The target is the 16S rRNA (guanine(966)-N(2))-methyltransferase RsmD.

Target sequence: MGTLTITGGTLRSRRVPSPPGRAVRPTPARVKEALFSILGTRVDDARVLDLFAGSGALGFESLSRGAAHVTFVEKHRPTADGLRATARDLGVADRVEVIAAPAERAVRAVGGRYDLVFADPPYAQPYPVAAFGTLRARRAIDAATTVVYEHASRDAAPDDPAMRVERTERYGEVALAFLRPTEEAA

Starting minibinder sequence: NVEELKDQIKDKVHDLKVILLYIDMILSKGSPSKKDEEFLKEDFENAKDVIKMIKDLVKKLEKAMQ

The two are predicted to dock like this:
């Protein structure tokens, strides 16, 4: 077990616990910094959904950089409890909701609309086509939403007619696909 | 302490609300699938676990407030 450091914003240098005993790959700090550089002002006042939260590194970084609210989704209940504890420790609990459920179920419990969605499923899990479909159907995401999908560089890029690939970045073994929900089904 | 226990209870109440939403969704279907029935079993067990946690936390809170 270790910690991850928030790299920018109002909580810069604060530490976030990394959950032990799970096959979880933390996003390297360099990749996180590059990601938020690309997102730029899209983080300002954003409503963020962290769909496979883990340690919450991306969600907490978003809050530090000016996001208005983060919904964390984490299926492992002790990890979800840890996200709540971290949010309290960082003084951001009033801008955080945690849903302790698998992504495909959690998306039926989310409220409102999101400006940013992070999807970093464990590499053994496929592209979450059903979860994104539910979010679209419930109007929780739309063409103005940015979806950041993290996957192994060795895997094919997502092929989802409902999600247009806006941009792809590669950082060694990690790839980030920046997706936007389409207005039309393909 | 009292405030920490209240926060923990609120967290578990939130968890239970979400589990109950899932149970309600499945029980409202006219033709639940075999997968739905597996989910329902998990949801019942999760609800029991969370209810037990709430009971334990309420007992701790009652002691802390004496």
């Amino acid at each position: 077990m270790g910690t991850l450091t928030i790299t920018g914003g109002t909580l810069r240098s604060r530490r976030v616990p990394s959950p032990p005993g799970r096959a979880v790959r933390p996003t390297p700090a360099r990749v996180k910094e590059a990601l938020f550089s690309i997102l730029g002002t899209r983080v300002d006042d954003a409503r963020v959904l962290d769909l496979f939260a883990g340690s919450g590194a991306l969600g907490f970084e978003s809050l530090s950089r000016g996001a208005a609210h983060v919904t964390f989704v984490e299926k492992h209940r002790p990890t979800a409890d840890g996200l709540r504890a971290t949010a309290r420790d960082l003084g951001v609990a009033d801008r955080v909701e945690v849903i302790a459920a698998p992504a495909e179920r959690a998306v039926r419990a989310v409220g409102g609309r999101y400006d940013l969605v992070f999807a970093d499923p464990p590499y053994a899990q496929p592209y979450p086509v059903a979860a994104f479909g539910t979010l679209r159907a419930r109007r929780a995401i739309d063409a103005a939403t940015t979806v950041v999908y993290e996957h192994a560089s060795r895997d094919a890029a997502p092929d989802d007619p409902a999600m247009r690939v806006e941009r792809t970045e590669r950082y060694g073994e990690v790839a980030l696909a920046f997706l936007r929900p389409t207005e039309e089904a393909a | 302490n009292v405030e920490e226990l209240k926060d923990q209870i609120k967290d578990k109440v939130h968890d239970l609300k979400v589990i109950l939403l899932y149970i309600d969704m499945i029980l409202s279907k006219g033709s639940p699938s075999k997968k739905d029935e597996e989910f329902l079993k998990e949801d019942f067990e999760n609800a029991k676990d969370v209810i037990k946690m709430i009971k334990d936390l309420v007992k701790k809170l009652e002691k802390a407030m004496q």

All structures and binding effects here are computed predictions, not measurements.

## Design 1: positions 11 and 22

With D to E at position 11 and Y to F at position 22, both in helix 1, the binder's predicted affinity climbs. E11 keeps the contact with target R84 and the salt bridge to R88. F22 gives up hydrogen bonds to the backbone of target R105 and A106, but stays against A101 and R105 and adds A109, so a nonpolar ring may suit this patch. Binder D7 loses its bridge to target R88. Both swaps carry forward in the current lead.

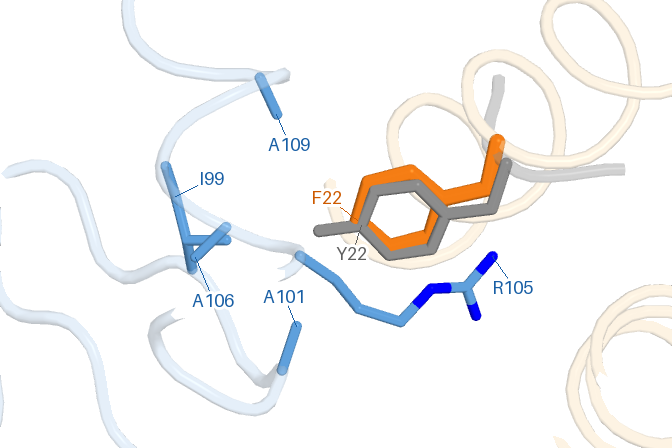
Y to F at position 22 (old side chain gray, new orange), with target I99, A101, R105, A106 and A109 in blue. Each close-up shows one of several predicted models, with close polar atoms joined by dashes; the text goes by what most predictions agree on, which may be fewer bonds.

## Design 2: positions 22 and 49

After F to D at position 22 and D to Q at position 49, modelled binding deteriorates sharply, and the binder cannot be placed reliably. D49, in helix 2, has no stable target contact in the current lead, whereas F22 rests on target A101, R105 and A109. Trading that ring for a small charged group is the likelier cause.

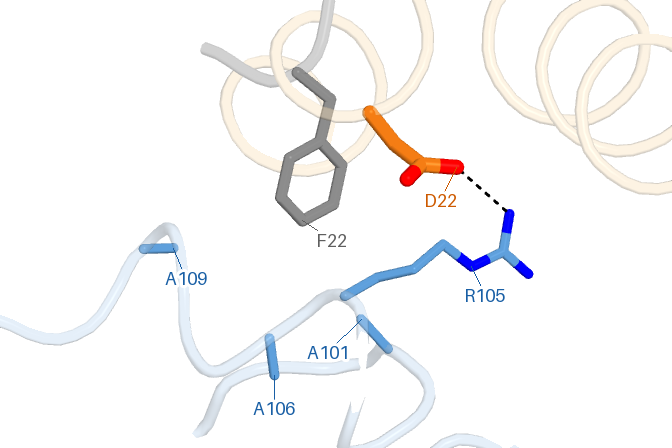
F to D at position 22, with target A101, R105, A106 and A109.

## Design 3: positions 15 and 43

Owing to D to N at position 15 and D to L at position 43, the predicted complex weakens greatly, leaving no dependable binding mode. In the current lead, D15 in helix 1 forms salt bridges with target R77 and R84, and D43 in helix 2 with target R105. Neutral side chains cannot replace these bridges, which probably explains the loss, though either swap could dominate.

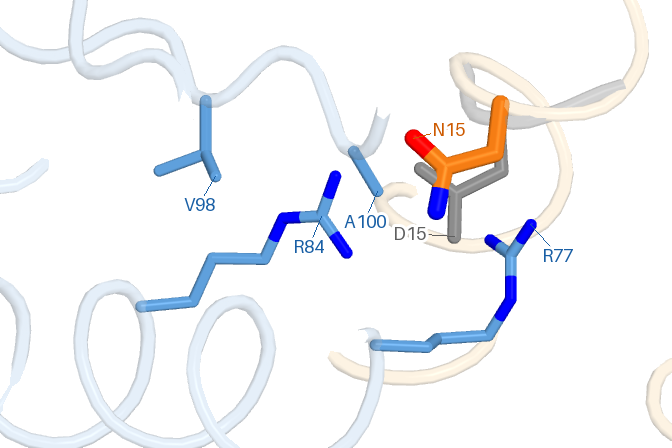
D to N at position 15, overlaid on the earlier design's pose, with target R77, R84, V98 and A100.

## Design 4: positions 14 and 53

Swapping H to E at position 14 and M to Y at position 53 weakens predicted binding. H14, in helix 1, hydrogen-bonds to target E97 and the V98 backbone. E14 holds no lasting contact, plausibly because E97 repels it. In helix 2, Y53 only grazes target D81, little more than M53 offers.

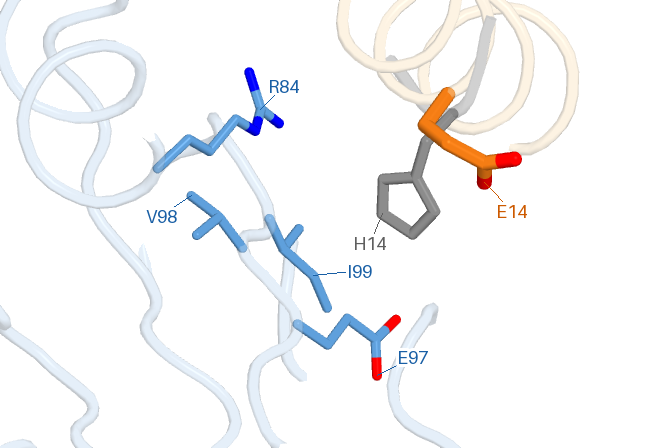
H to E at position 14, with target R84, E97, V98 and I99.

## Design 5: positions 7 and 12

With D to K at position 7 and K to F at position 12, computed affinity slips. Both sit in helix 1. K12's salt bridge to target D81 becomes a glancing contact from F12, and K7 drops D7's light contact with target R88. Binder H14 also loses its hydrogen bond to target V98. Poorer charge matching is a likely cause.

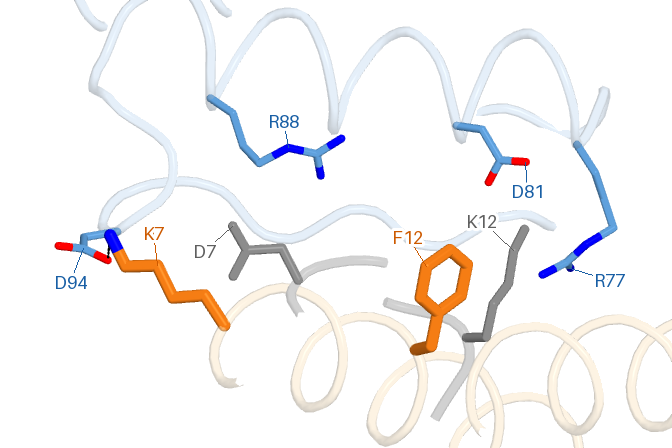
K to F at position 12 and D to K at position 7, with target R77, D81, R88 and D94.

## Design 6: positions 18 and 39

After V to N at position 18 and F to Y at position 39, predicted binding deteriorates. In helix 1, N18 brushes target I99 and A109 as V18 does. In helix 2, Y39 stays against target R105 and adds a hydrogen bond to E104. Binder E4 gains a bridge to target R88, while H14 loses its bond to target V98. That loss, or a polar amide beside nonpolar residues, may outweigh the gains.

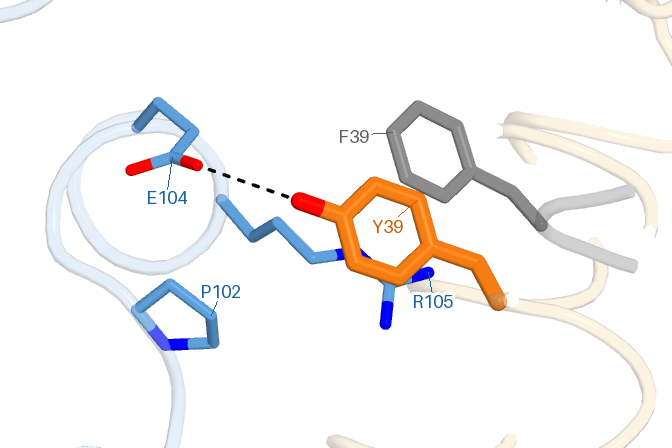
F to Y at position 39, with target P102, E104 and R105.

## Design 7: positions 39 and 43

Owing to F to Y at position 39 and D to P at position 43, the modelled complex weakens severely and its geometry becomes uncertain. Both original residues engage target R105. Proline removes the D43 salt bridge and may distort helix 2, making it the stronger suspect, although Y39 may contribute.

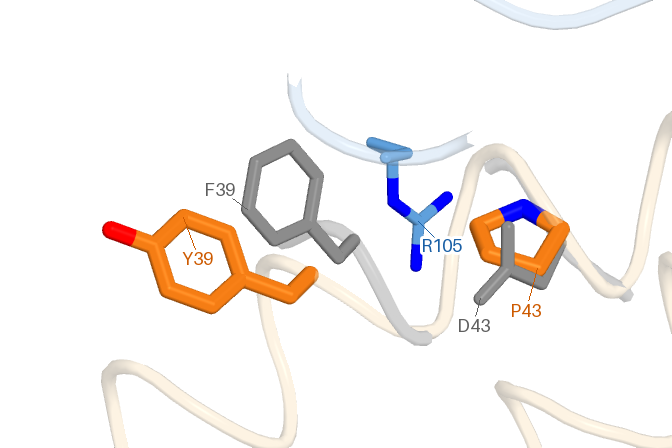
F to Y at position 39 and D to P at position 43, overlaid on the earlier design's pose, with target R105.

## Design 8: positions 11 and 21

Swapping E to K at position 11 and L to I at position 21 greatly weakens predicted binding, and no trustworthy arrangement emerges. E11 lies against target R84 and pairs with R88, so lysine there probably meets repulsion. L21, in helix 1, rests on target A109, and isoleucine's different shape could matter just as much.

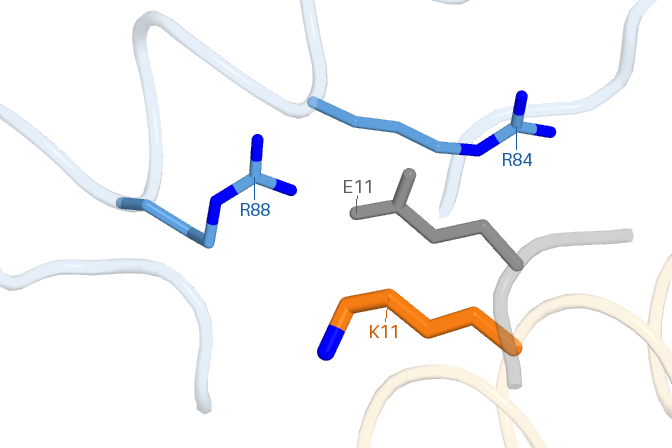
E to K at position 11, with target R84 and R88.

## Design 9: positions 21 and 26

With L to I at position 21 and I to E at position 26, expected affinity falls steeply. I21 loses leucine's contact with target A109. Further along helix 1, E26 turns a faint contact with target R105 into a salt bridge, but binder K29 now sits near the like-charged target R108. Two large losses share I21, which implicates it without isolating it.

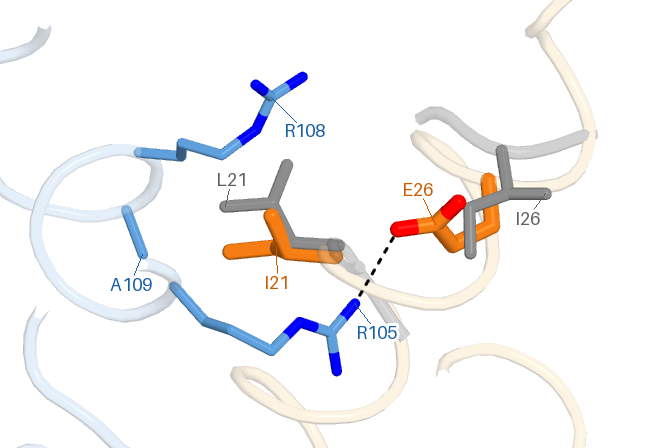
I to E at position 26 and L to I at position 21, with target R105, R108 and A109.

## Design 10: positions 11 and 39

After E to W at position 11 and F to L at position 39, modelled binding improves. W11 lies against target R84, an arrangement that often suits aromatic rings. It gives up the bridge to target R88, which binder D7 takes over. L39 keeps the contact with target R105, while binder D15 loses its bridge to target R77. Neither swap earns the credit alone, and both join the current lead.

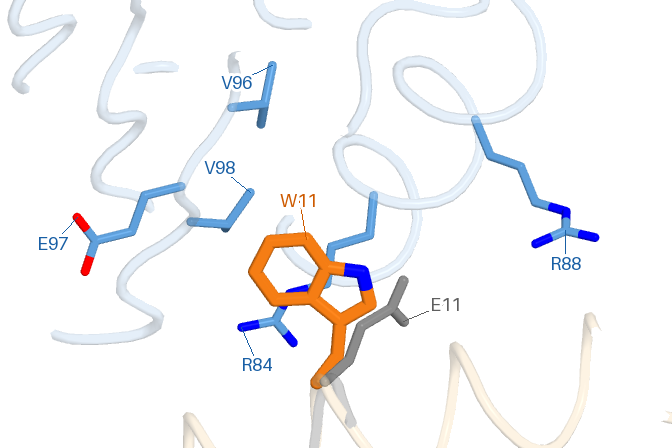
E to W at position 11, with target R84, R88, V96, E97 and V98.

## Design 11: positions 49 and 50

Owing to D to H at position 49 and V to L at position 50, the predicted complex weakens. In the current lead, V50 sits against target R77 and D49 skims it; neither replacement keeps a stable contact. Losing this helix 2 support seems to matter, even though binder D15 regains its bridge to R77 and binder K12 no longer lies near target R84.

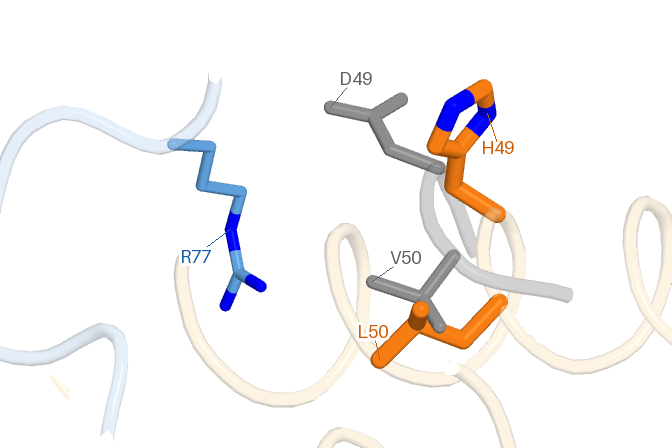
D to H at position 49 and V to L at position 50, with target R77.

## Design 12: positions 14 and 25

Swapping H to K at position 14 and M to I at position 25 strengthens predicted binding. K14 exchanges histidine's hydrogen bonds to target E97 and V98 for a salt bridge with E97. I25, in helix 1, leans on target R108 as methionine does. The new charge pair is a plausible reason, though I25 may contribute. This becomes the current lead.

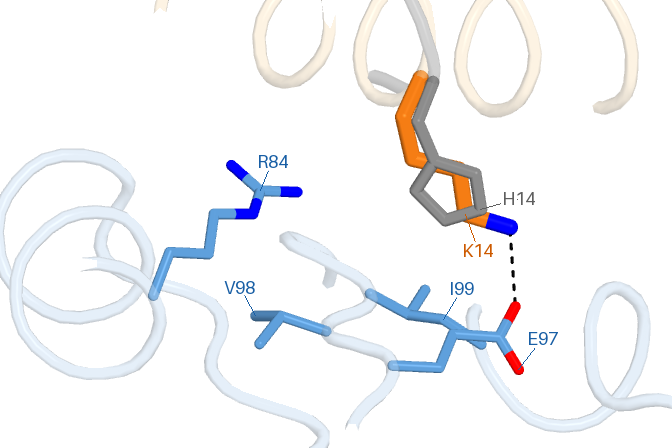
H to K at position 14, with target R84, E97, V98 and I99.

## Design 13: positions 21 and 39

With L to Y at position 21 and L to P at position 39, computed affinity slips. Y21 keeps the contact with target A109, reaches R108 and hydrogen-bonds to its backbone. P39, however, retains little of leucine's contact with target R105 and may disturb helix 2, which could mask any benefit from tyrosine.

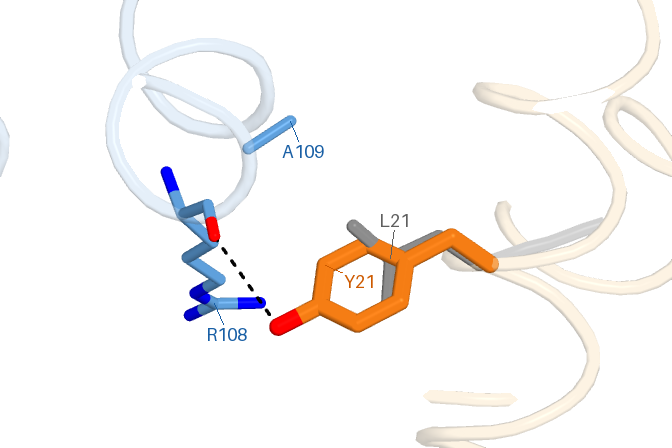
L to Y at position 21, with target R108 and A109.

## Design 14: positions 14 and 25

After K to W at position 14 and I to D at position 25, predicted binding deteriorates. W14 stays against target E97, trading the salt bridge for a hydrogen bond to the V98 backbone. D25 replaces nonpolar contact with target R108 by a salt bridge. Either exchange could be responsible, as could aspartate's low preference for helices.

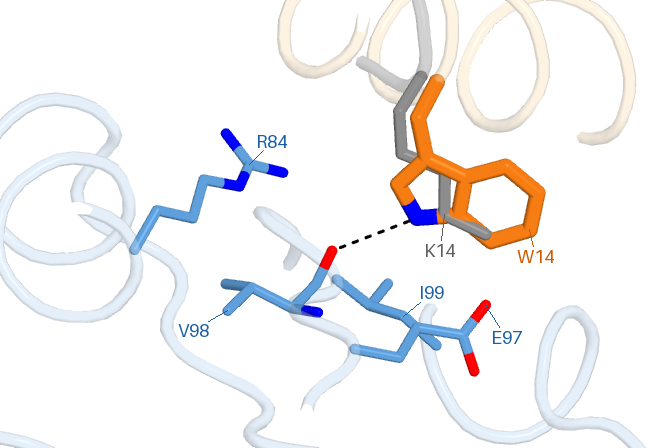
K to W at position 14, with target R84, E97, V98 and I99.

## Design 15: positions 14 and 46

Following K to F at position 14 and N to Q at position 46, the modelled complex stays about as strong as before. F14 loses the salt bridge but lies against target E97 and I99. In helix 2, Q46 hydrogen-bonds to target R77, which N46 only brushes. These gains may offset the lost bridge. Neither swap is kept.

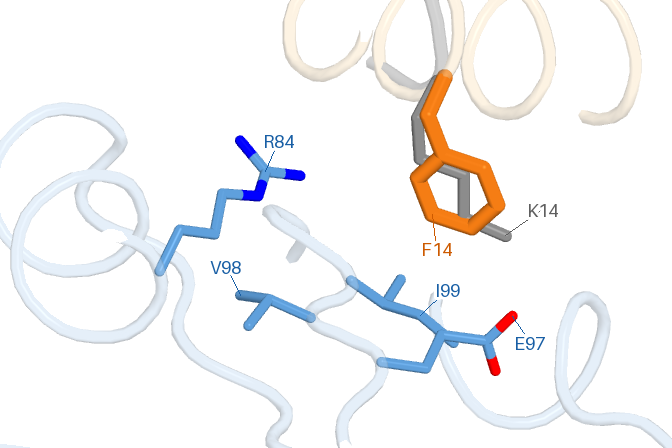
K to F at position 14, with target R84, E97, V98 and I99.

## The final design

Design 12 is the best overall, with predicted binding far better than the start. Its net swaps are D to W at position 11, H to K at position 14, Y to F at position 22, M to I at position 25 and F to L at position 39.

Final sequence: NVEELKDQIKWKVKDLKVILLFIDIILSKGSPSKKDEELLKEDFENAKDVIKMIKDLVKKLEKAMQ

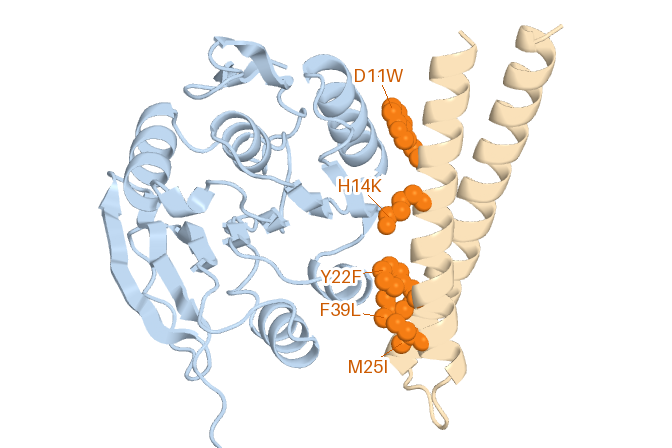
The whole final complex, with the target pale blue, the binder pale orange and side chains that differ from the start as orange spheres.

## What RsmD wants from a binder

The predictions favor nonpolar side chains along binder helix 1: W11 against target D81, R84 and A85, V18 against I99, L21 against A109, F22 against A101 and R105, and I25 against R108. Helix 2 adds L39 against target R105 and V50 against R77.

They also favor matched charges. Binder acids D7, D15 and D43 pair with target R88, R84 and R105, and binder lysines K12 and K14 with target D81 and E97. Position 14 also accepts phenylalanine when Q46 accompanies it.

Because every swap comes paired, the cautions are inferences. The predictions argue against acids at positions 14 and 22, lysine at 11, isoleucine at 21, proline in helix 2, and removing the acids at 15 and 43 together. An added salt bridge or hydrogen bond does not reliably make up for lost nonpolar contact.